Designing a minibinder against arsenate reductase

The starting design is a helical minibinder of 89 residues that rests mainly its first and third helices against a bacterial arsenate reductase.

Target sequence: MPAPPKFYWKSTCTSCRNARKVLHERGVQVEEINYARKALDAGTIAAIVQAAGGVAKVLNTRHEVAKTQGWSEEPPDEAAFVAAAATEPNLLRRPILVRGKTVLVGYDKTNEARWAAL

Starting binder sequence: SKEFKARIFRLMREFEDLFESAAAALGDPELKEMVKEMEIKFDDIVEAIFKAEDEEARELYLRLAEKYLKEFKKEVAKFLKKKKRKKKR

The predicted pose of the binder on its target:
Amino acid sequence: MPAPPKFYWKSTCTSCRNARKVLHERGVQVEEINYARKALDAGTIAAIVQAAGGVAKVLNTRHEVAKTQGWSEEPPDEAAFVAAAATEPNLLRRPILVRGKTVLVGYDKTNEARWAAL
Amino acid sequence: SKEFKARIFRLMREFEDLFESAAAALGDPELKEMVKEMEIKFDDIVEAIFKAEDEEARELYLRLAEKYLKEFKKEVAKFLKKKKRKKKR
């Protein structure tokens, strides 16, 4: 069953706005989920982690909690990450697009071409 | 304008930096609630800035964002000093 693509973002995030602009310019229809306004529940975070292929794919390693816990070197397991991110969503990288089996995480020079190719 | 976009993106970066530093203290329920409320306010203001069709309205919202960011910085700093003094010194 095809679900509409989901775009997880915050209005205050520059990379999110850059990615959003590309989606709009290319006419890619998405469900925009601003999780500053409505928190992501643990089930949703788990689904994102699973779609992306693991915690390491979505973990914001620059986050102070991740640095303090050493998570850039040893990511937590899914259950531990989901519990932490449910209360501290900035542990997720942003933006995140989930479009079928395609998951794009972050928007920067290393992956701009993937966003542009949608 | 280019100057306007530079100002809003600078504010957005400062905002994210503040949230990251406050996240290190998110074990405190009072600070956590304050950070959440301010995030919602800034998200609304930033959205209003980008949706505004009138440069005068955008400038007013930008000044509002600047004022709220300064007040939020002060509140976070006061909170962290209060916690520091409650630890044995």
């Amino acid at each position: 069953m095809p679900a509409p693509p989901k775009f997880y973002w915050k209005s205050t995030c520059t990379s999110c706005r850059n990615a959003r602009k590309v989606l709009h310019e290319r006419g890619v229809q998405v469900e925009e989920i601003n999780y500053a306004r409505k928190a992501l529940d643990a089930g949703t975070i788990a689904a994102i982690v699973q779609a992306a292929g693991g915690v390491a794919k979505v973990l914001n390693t620059r986050h102070e909690v991740a640095k303090t816990q050493g998570w850039s070197e040893e990511p937590p397991d899914e259950a531990a990450f989901v519990a932490a991110a449910a209360t501290e969503p900035n542990l997720l990288r942003r933006p995140i697009l989930v479009r079928g089996k395609t998951v794009l995480v972050g928007y920067d020079k290393t992956n701009e071409a993937r966003w542009a190719a949608l | 304008s280019k100057e306007f976009k530079a100002r809003i993106f600078r504010l957005m970066r400062e905002f994210e930096d503040l949230f990251e530093s406050a996240a290190a203290a998110l074990g405190d329920p009072e600070l956590k609630e304050m950070v959440k409320e301010m995030e919602i306010k800034f998200d609304d203001i930033v959205e209003a800035i980008f949706k505004a069709e009138d440069e005068e309205a955008r400038e007013l919202y930008l000044r509002l964002a600047e004022k709220y960011l300064k007040e939020f910085k002060k509140e976070v700093a006061k909170f962290l000093k209060k916690k520091k003094r409650k630890k044995k010194r």

The binder's first helix covers target residues Thr12, Cys13 and Thr14, its second reaches target Glu64 and Glu88, and its third runs past target Lys10, Ser11, Arg17 and Arg37. All structures and binding changes here come from a computer model's assessment of predicted interfaces, and none is measured.

What does Ala24Leu + Phe50Val do to the starting binder? Predicted affinity decreases. Ala24 sits against target Glu64 and Phe50 against target Arg17, but the new design cannot be placed reliably. Extra bulk at one spot or lost aromatic surface at the other could be responsible.

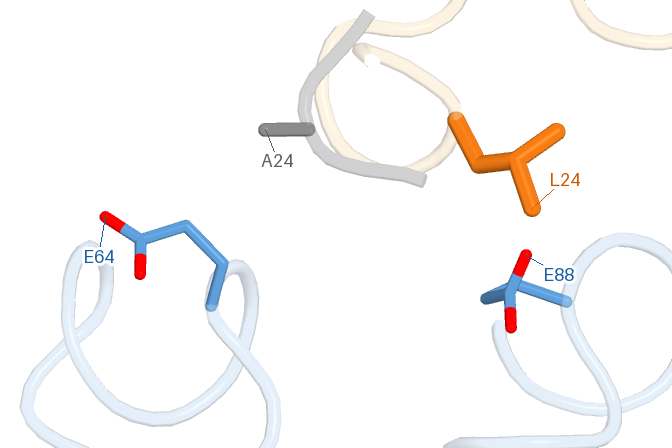
Ala24Leu is overlaid on the earlier pose near target Glu64 and Glu88, with the old side chain gray, the new one orange and target residues blue. These views use one predicted model apiece and draw its polar contacts as dashes; the text counts only contacts that most of the models share.

How does Phe19Trp + Ala24Ser + Leu26Pro + Glu39Pro fare? It scores far below the start and has no dependable pose. Binder Glu39 can no longer form its salt bridge to target Lys10, and both prolines fall in helices, whose backbone hydrogen bonding they probably disturb.

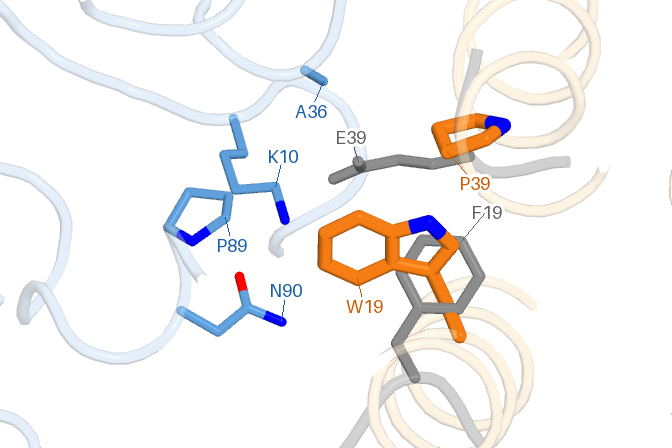
Glu39Pro and Phe19Trp appear with target Lys10, Ala36 and Asn90.

What about Glu16Asp + Leu26Phe + Phe42Asp + Glu47Tyr? The modelled interaction gets much weaker, and its geometry is uncertain. Tyrosine removes the charge that binder Glu47 offers target Arg17, while aspartate puts a charge where Phe42 leans on target Thr12. Shortening Glu16 may also strain its link to target Arg94.

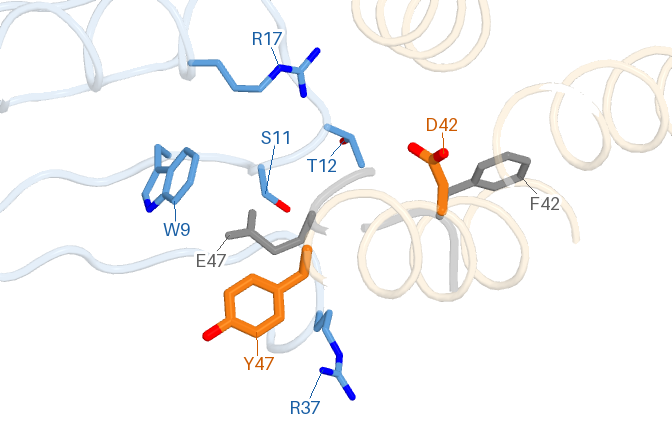
Glu47Tyr and Phe42Asp are shown near target Ser11, Thr12, Arg17 and Arg37.

Does Phe15Met + Glu20Ala, in the first helix, make a difference? Predicted affinity is essentially unchanged, so the starting design stays. Binder Met15 settles against target Thr12, which phenylalanine only grazes, but Met12 loses target Cys13. Position 20 merely brushes target Glu64 with either side chain. Small gains and losses seem to cancel.

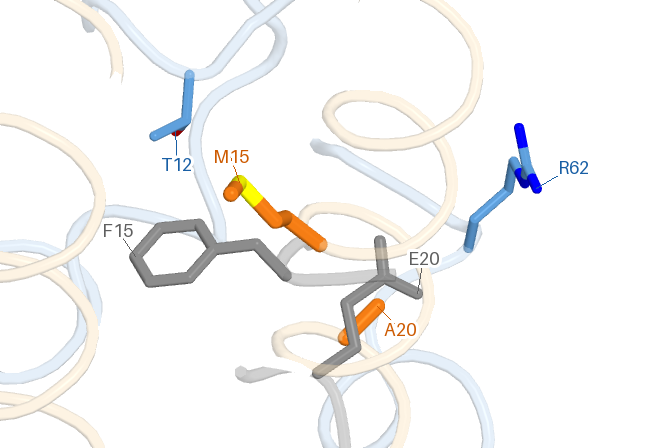
Glu20Ala and Phe15Met are drawn with target Thr12 and Arg62.

What follows from Phe15His + Glu39Asp? The pair is predicted to diminish binding, with no trustworthy pose. Aspartate keeps the charge of binder Glu39 but may be too short for target Lys10. The more polar histidine near target Thr12 could also contribute.

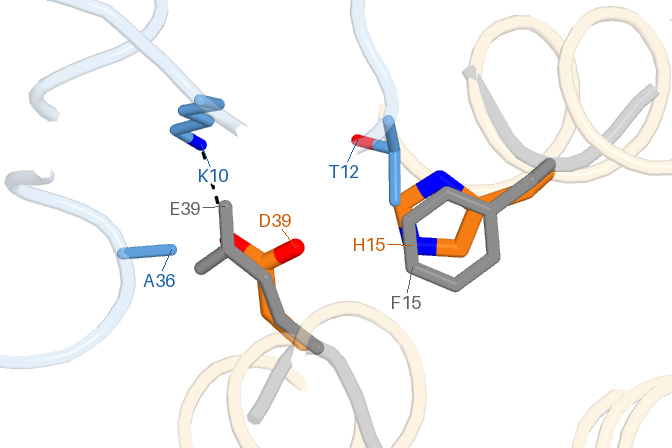
Glu39Asp and Phe15His appear beside target Lys10, Thr12 and Ala36.

How does the binder respond to Glu16Gly + Ala23Pro + Glu39Arg + Phe50Leu? Predicted affinity decreases sharply, and no clear placement emerges. The acids paired with target Arg94 and Lys10 are both gone, the latter replaced by a potentially repulsive positive charge. Glycine and proline also tend to destabilize helices.

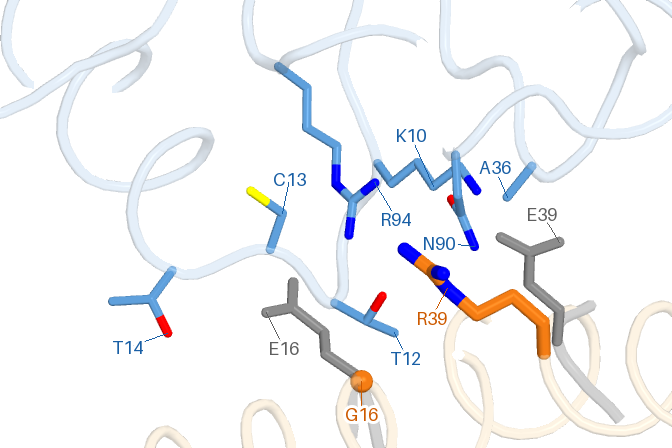
Glu16Gly and Glu39Arg are overlaid on the earlier pose near target Lys10, Cys13 and Arg94.

Where does Glu16Tyr + Glu47Gln land? It scores far below the start, with its position unresolved. Both new side chains can form hydrogen bonds, but neither can reproduce the salt bridges to target Arg94 and Arg17. This suggests that polarity alone is not enough.

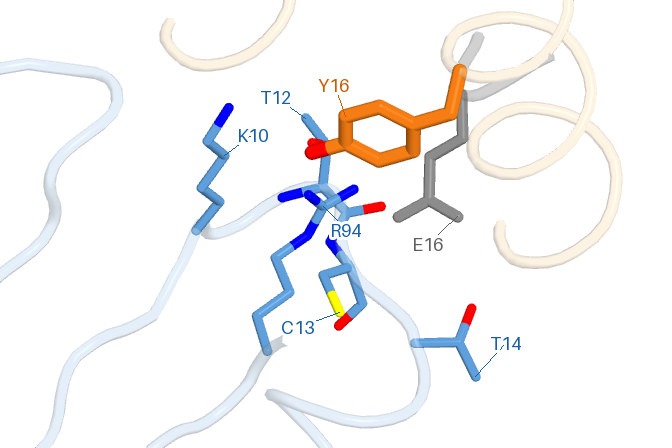
Glu16Tyr is overlaid on the earlier pose near target Thr12, Cys13 and Arg94.

And Ala23Val + Leu26Arg + Glu47Ala + Phe50Tyr? The modelled interaction becomes much weaker and lacks a reliable pose. Alanine offers neither binder Glu47's hydrogen bond to target Ser11 nor its pairing with target Arg17. That is a plausible cause, though the other substitutions may share the blame.

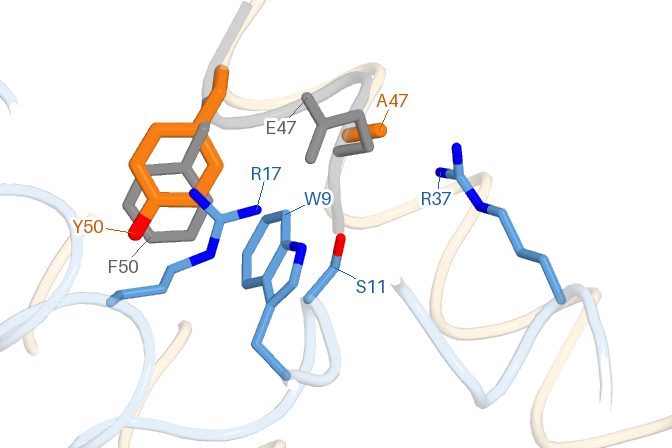
Phe50Tyr and Glu47Ala are overlaid on the earlier pose near target Ser11, Arg17 and Arg37.

What happens when two acids in the third helix exchange lengths, in Asp44Glu + Glu47Asp? Predicted affinity increases, making this the best design so far. Binder Asp47 gives up the hydrogen bond to target Ser11 but pairs with both target Arg17 and Arg37. Glu44 now rests against that Arg37 without a salt bridge. The shorter acid at 47 seems well placed between the arginines.

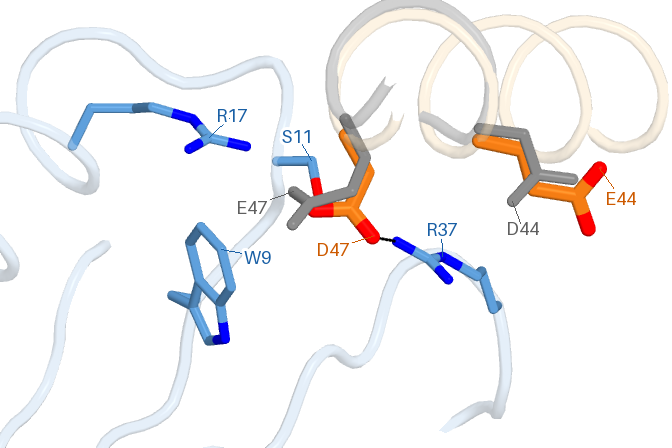
Glu47Asp and Asp44Glu are shown with target Ser11, Arg17 and Arg37.

With that pair in place, does Glu14Asp + Ala22Gln + Arg58Lys matter? It scores above the best design so far and replaces it. None of these binder positions holds a steady contact before or after. Binder Ala25 takes over from Ala24 against target Glu64, but the contacts do not explain the gain.

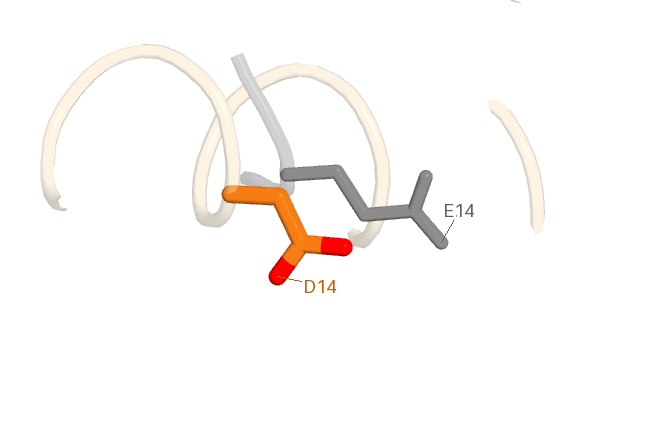
Glu14Asp is shown with no target residue close enough to draw.

What is the effect of Lys32Glu + Lys36Ala + Glu39Arg? The combination is predicted to diminish binding greatly, and the pose becomes uncertain. The binder's two lysines have little or no contact with the target, whereas Glu39 pairs with target Lys10. Reversing that charge is again a likely culprit.

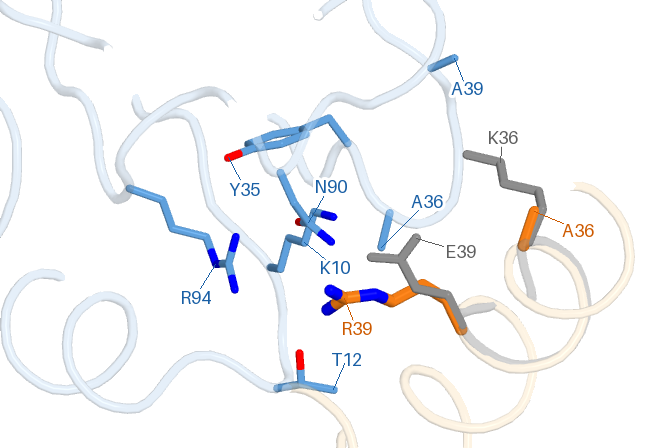
Glu39Arg and Lys36Ala are overlaid on the earlier pose near target Lys10, Ala36 and Asn90.

How does Glu16Asn + Ser21Gly compare with the best design so far? It scores below it. Binder Asn16 hydrogen bonds to the backbone of target Thr12 but forfeits the Arg94 salt bridge and the Cys13 contact. Asp47 also loses target Arg17, while Gly21, like serine, only skims target Glu64. A new salt bridge from binder Lys32 to target Glu88 apparently cannot compensate.

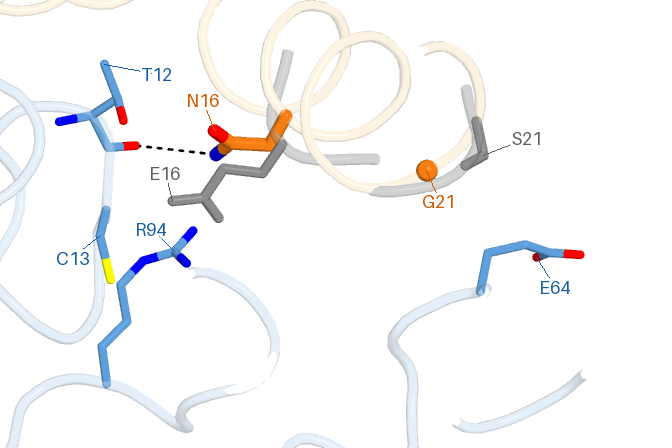
Glu16Asn and Ser21Gly appear with target Thr12, Cys13, Glu64 and Arg94.

What comes of trimming the third helix with Ile40Ala + Phe42Ile? The modelled interaction gets stronger, and both substitutions are kept. Position 40 still just grazes target Ala36 and Arg37, and Ile42 touches target Thr12 less than phenylalanine does. However, binder Glu16 gains a hydrogen bond to that Thr12, and Glu20 bonds backbone to backbone with target Glu64. Smaller side chains may let the first helix settle differently.

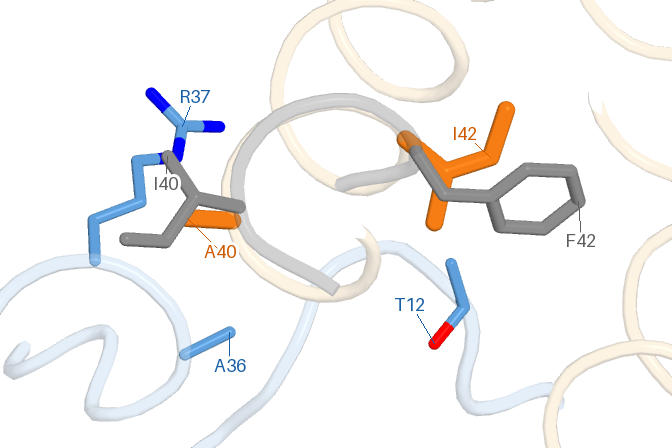
Ile40Ala and Phe42Ile are drawn near target Thr12, Ala36 and Arg37.

Now, what does Ser21Asn + Lys32Asn bring? Predicted affinity decreases steeply. Binder Asn32 lacks the hydrogen bond that lysine now makes to target Thr87, although Lys36 picks up that residue's backbone. Position 21 remains peripheral. Perhaps more telling, binder Glu16 lets go of target Thr12, and Met12 of target Thr14.

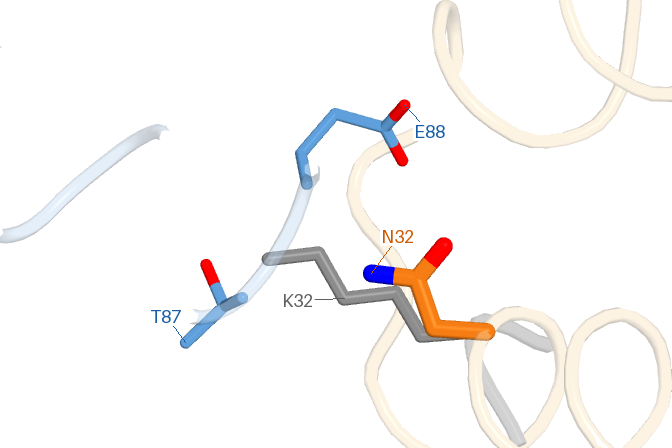
Lys32Asn is shown beside target Thr87 and Glu88.

How does Glu20Gln + Glu39Asn + Val46Thr turn out? It scores far below the best design so far and cannot be positioned with confidence. By this stage binder Glu20 pairs with target Arg94, while Glu39 still holds target Lys10, and neutral amides can keep neither salt bridge. Threonine also adds polarity where Val46 lies against target Ser11 and Thr12.

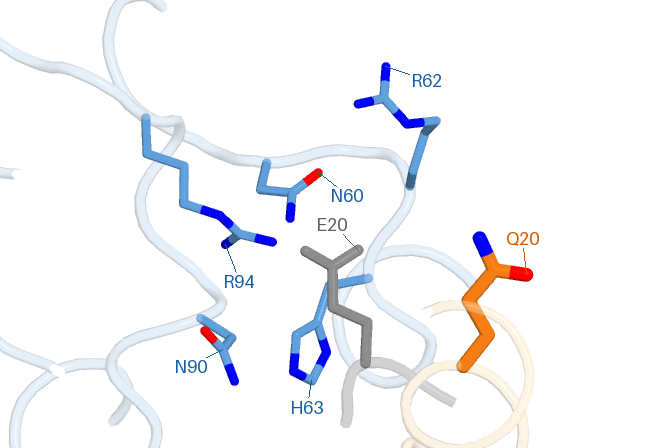
Glu20Gln is overlaid on the earlier pose near target Asn60, His63 and Arg94.

What of Glu20Asp + Ser21Gly + Leu26Val + Lys32Arg? This set is predicted to boost binding and is carried forward. Binder Asp20 retains its links to target Asn60, His63, Glu64 and Arg94, though it no longer rests on Asn90. Gly21 stays marginal, Val26 has no steady contact, and Arg32 loses the hydrogen bond to target Thr87. Preserving the charge at 20 probably avoids harm, but no new contact accounts for the improvement.

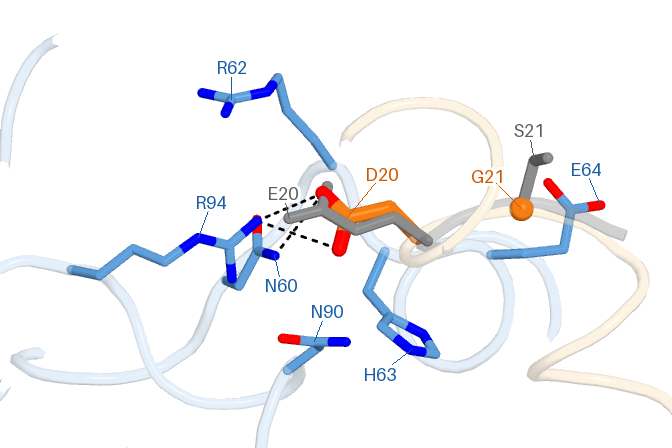
Glu20Asp and Ser21Gly appear with target Asn60, His63, Glu64 and Arg94.

Where does Phe19Ile + Arg32Gln + Asp43Glu + Asp47Glu leave the design? The modelled interaction gets far weaker. Binder Ile19 and Gln32 gain contact with target Asn90 and Thr87, respectively, and Glu47 still pairs with target Arg37. Glu43 adds hydrogen bonds to target Thr12 but loses Arg37, while Glu16 loses target Lys10 and Thr12. The longer acid at 43 may crowd its neighbor out of this loop.

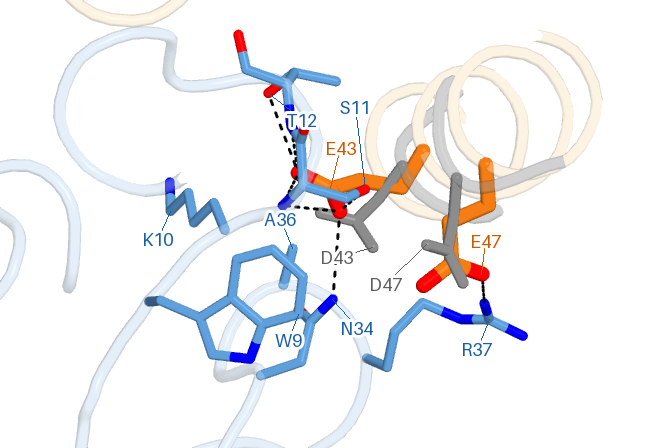
Asp43Glu and Asp47Glu are drawn with target Lys10, Ser11, Thr12, Asn34 and Arg37.

What does Phe9Gln + Phe19Leu change? Predicted affinity holds about level, and the pair is not kept. Binder position 9 gives up a faint touch on target Thr14, and Leu19 nestles against target Asn90. Asp20 gains a hydrogen bond to that Asn90 but loses its salt bridge to target Arg94. Neither aromatic ring seems essential here.

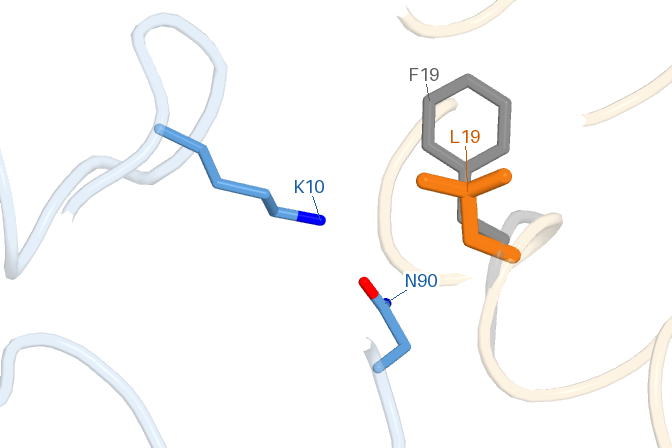
Phe19Leu is shown near target Lys10 and Asn90.

The best design overall therefore carries Glu14Asp + Glu20Asp + Ser21Gly + Ala22Gln + Leu26Val + Lys32Arg + Ile40Ala + Phe42Ile + Asp44Glu + Glu47Asp + Arg58Lys. It scores far above the start, and its interface is predicted with confidence.

Final binder sequence: SKEFKARIFRLMRDFEDLFDGQAAAVGDPELREMVKEMEAKIDEIVDAIFKAEDEEAKELYLRLAEKYLKEFKKEVAKFLKKKKRKKKR

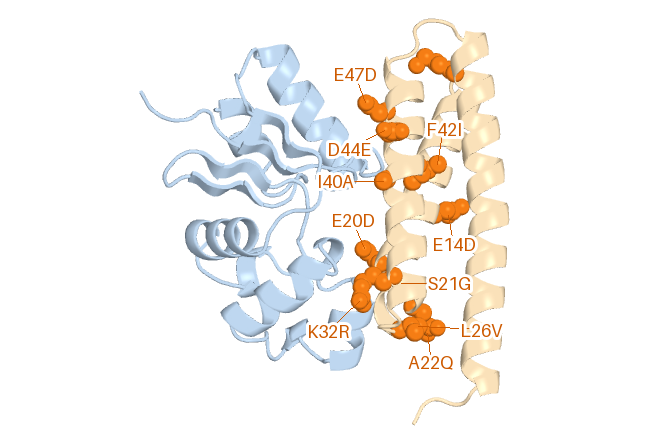
The final complex shows the target in pale blue, the binder in pale orange and the side chains that differ from the start as orange spheres.

For this target, the predictions favor well-placed acids facing its basic residues. Binder Glu16 pairs with target Lys10 and Arg94, Asp20 with Arg94, and Glu39 with Lys10. Binder Asp43 and Asp47 pair with target Arg37, and Asp43 also hydrogen bonds to target Ser11 and Asn34. Length appears to matter alongside charge, with glutamate preferred at 16 and 39 and aspartate at 20, 43 and 47.

Nonpolar side chains complete the predicted interface: binder Met12 on target Thr12 and Thr14, Val46 on Ser11 and Thr12, Phe50 on Arg17, and Ala25, joined by the polar Gln22, on Glu64. Smaller hydrophobic residues suit binder positions 40 and 42. The predictions argue against neutralizing or reversing the key acids, putting proline in the helices, or replacing Phe50. Because every design changes several residues together, these preferences for individual positions remain inferences.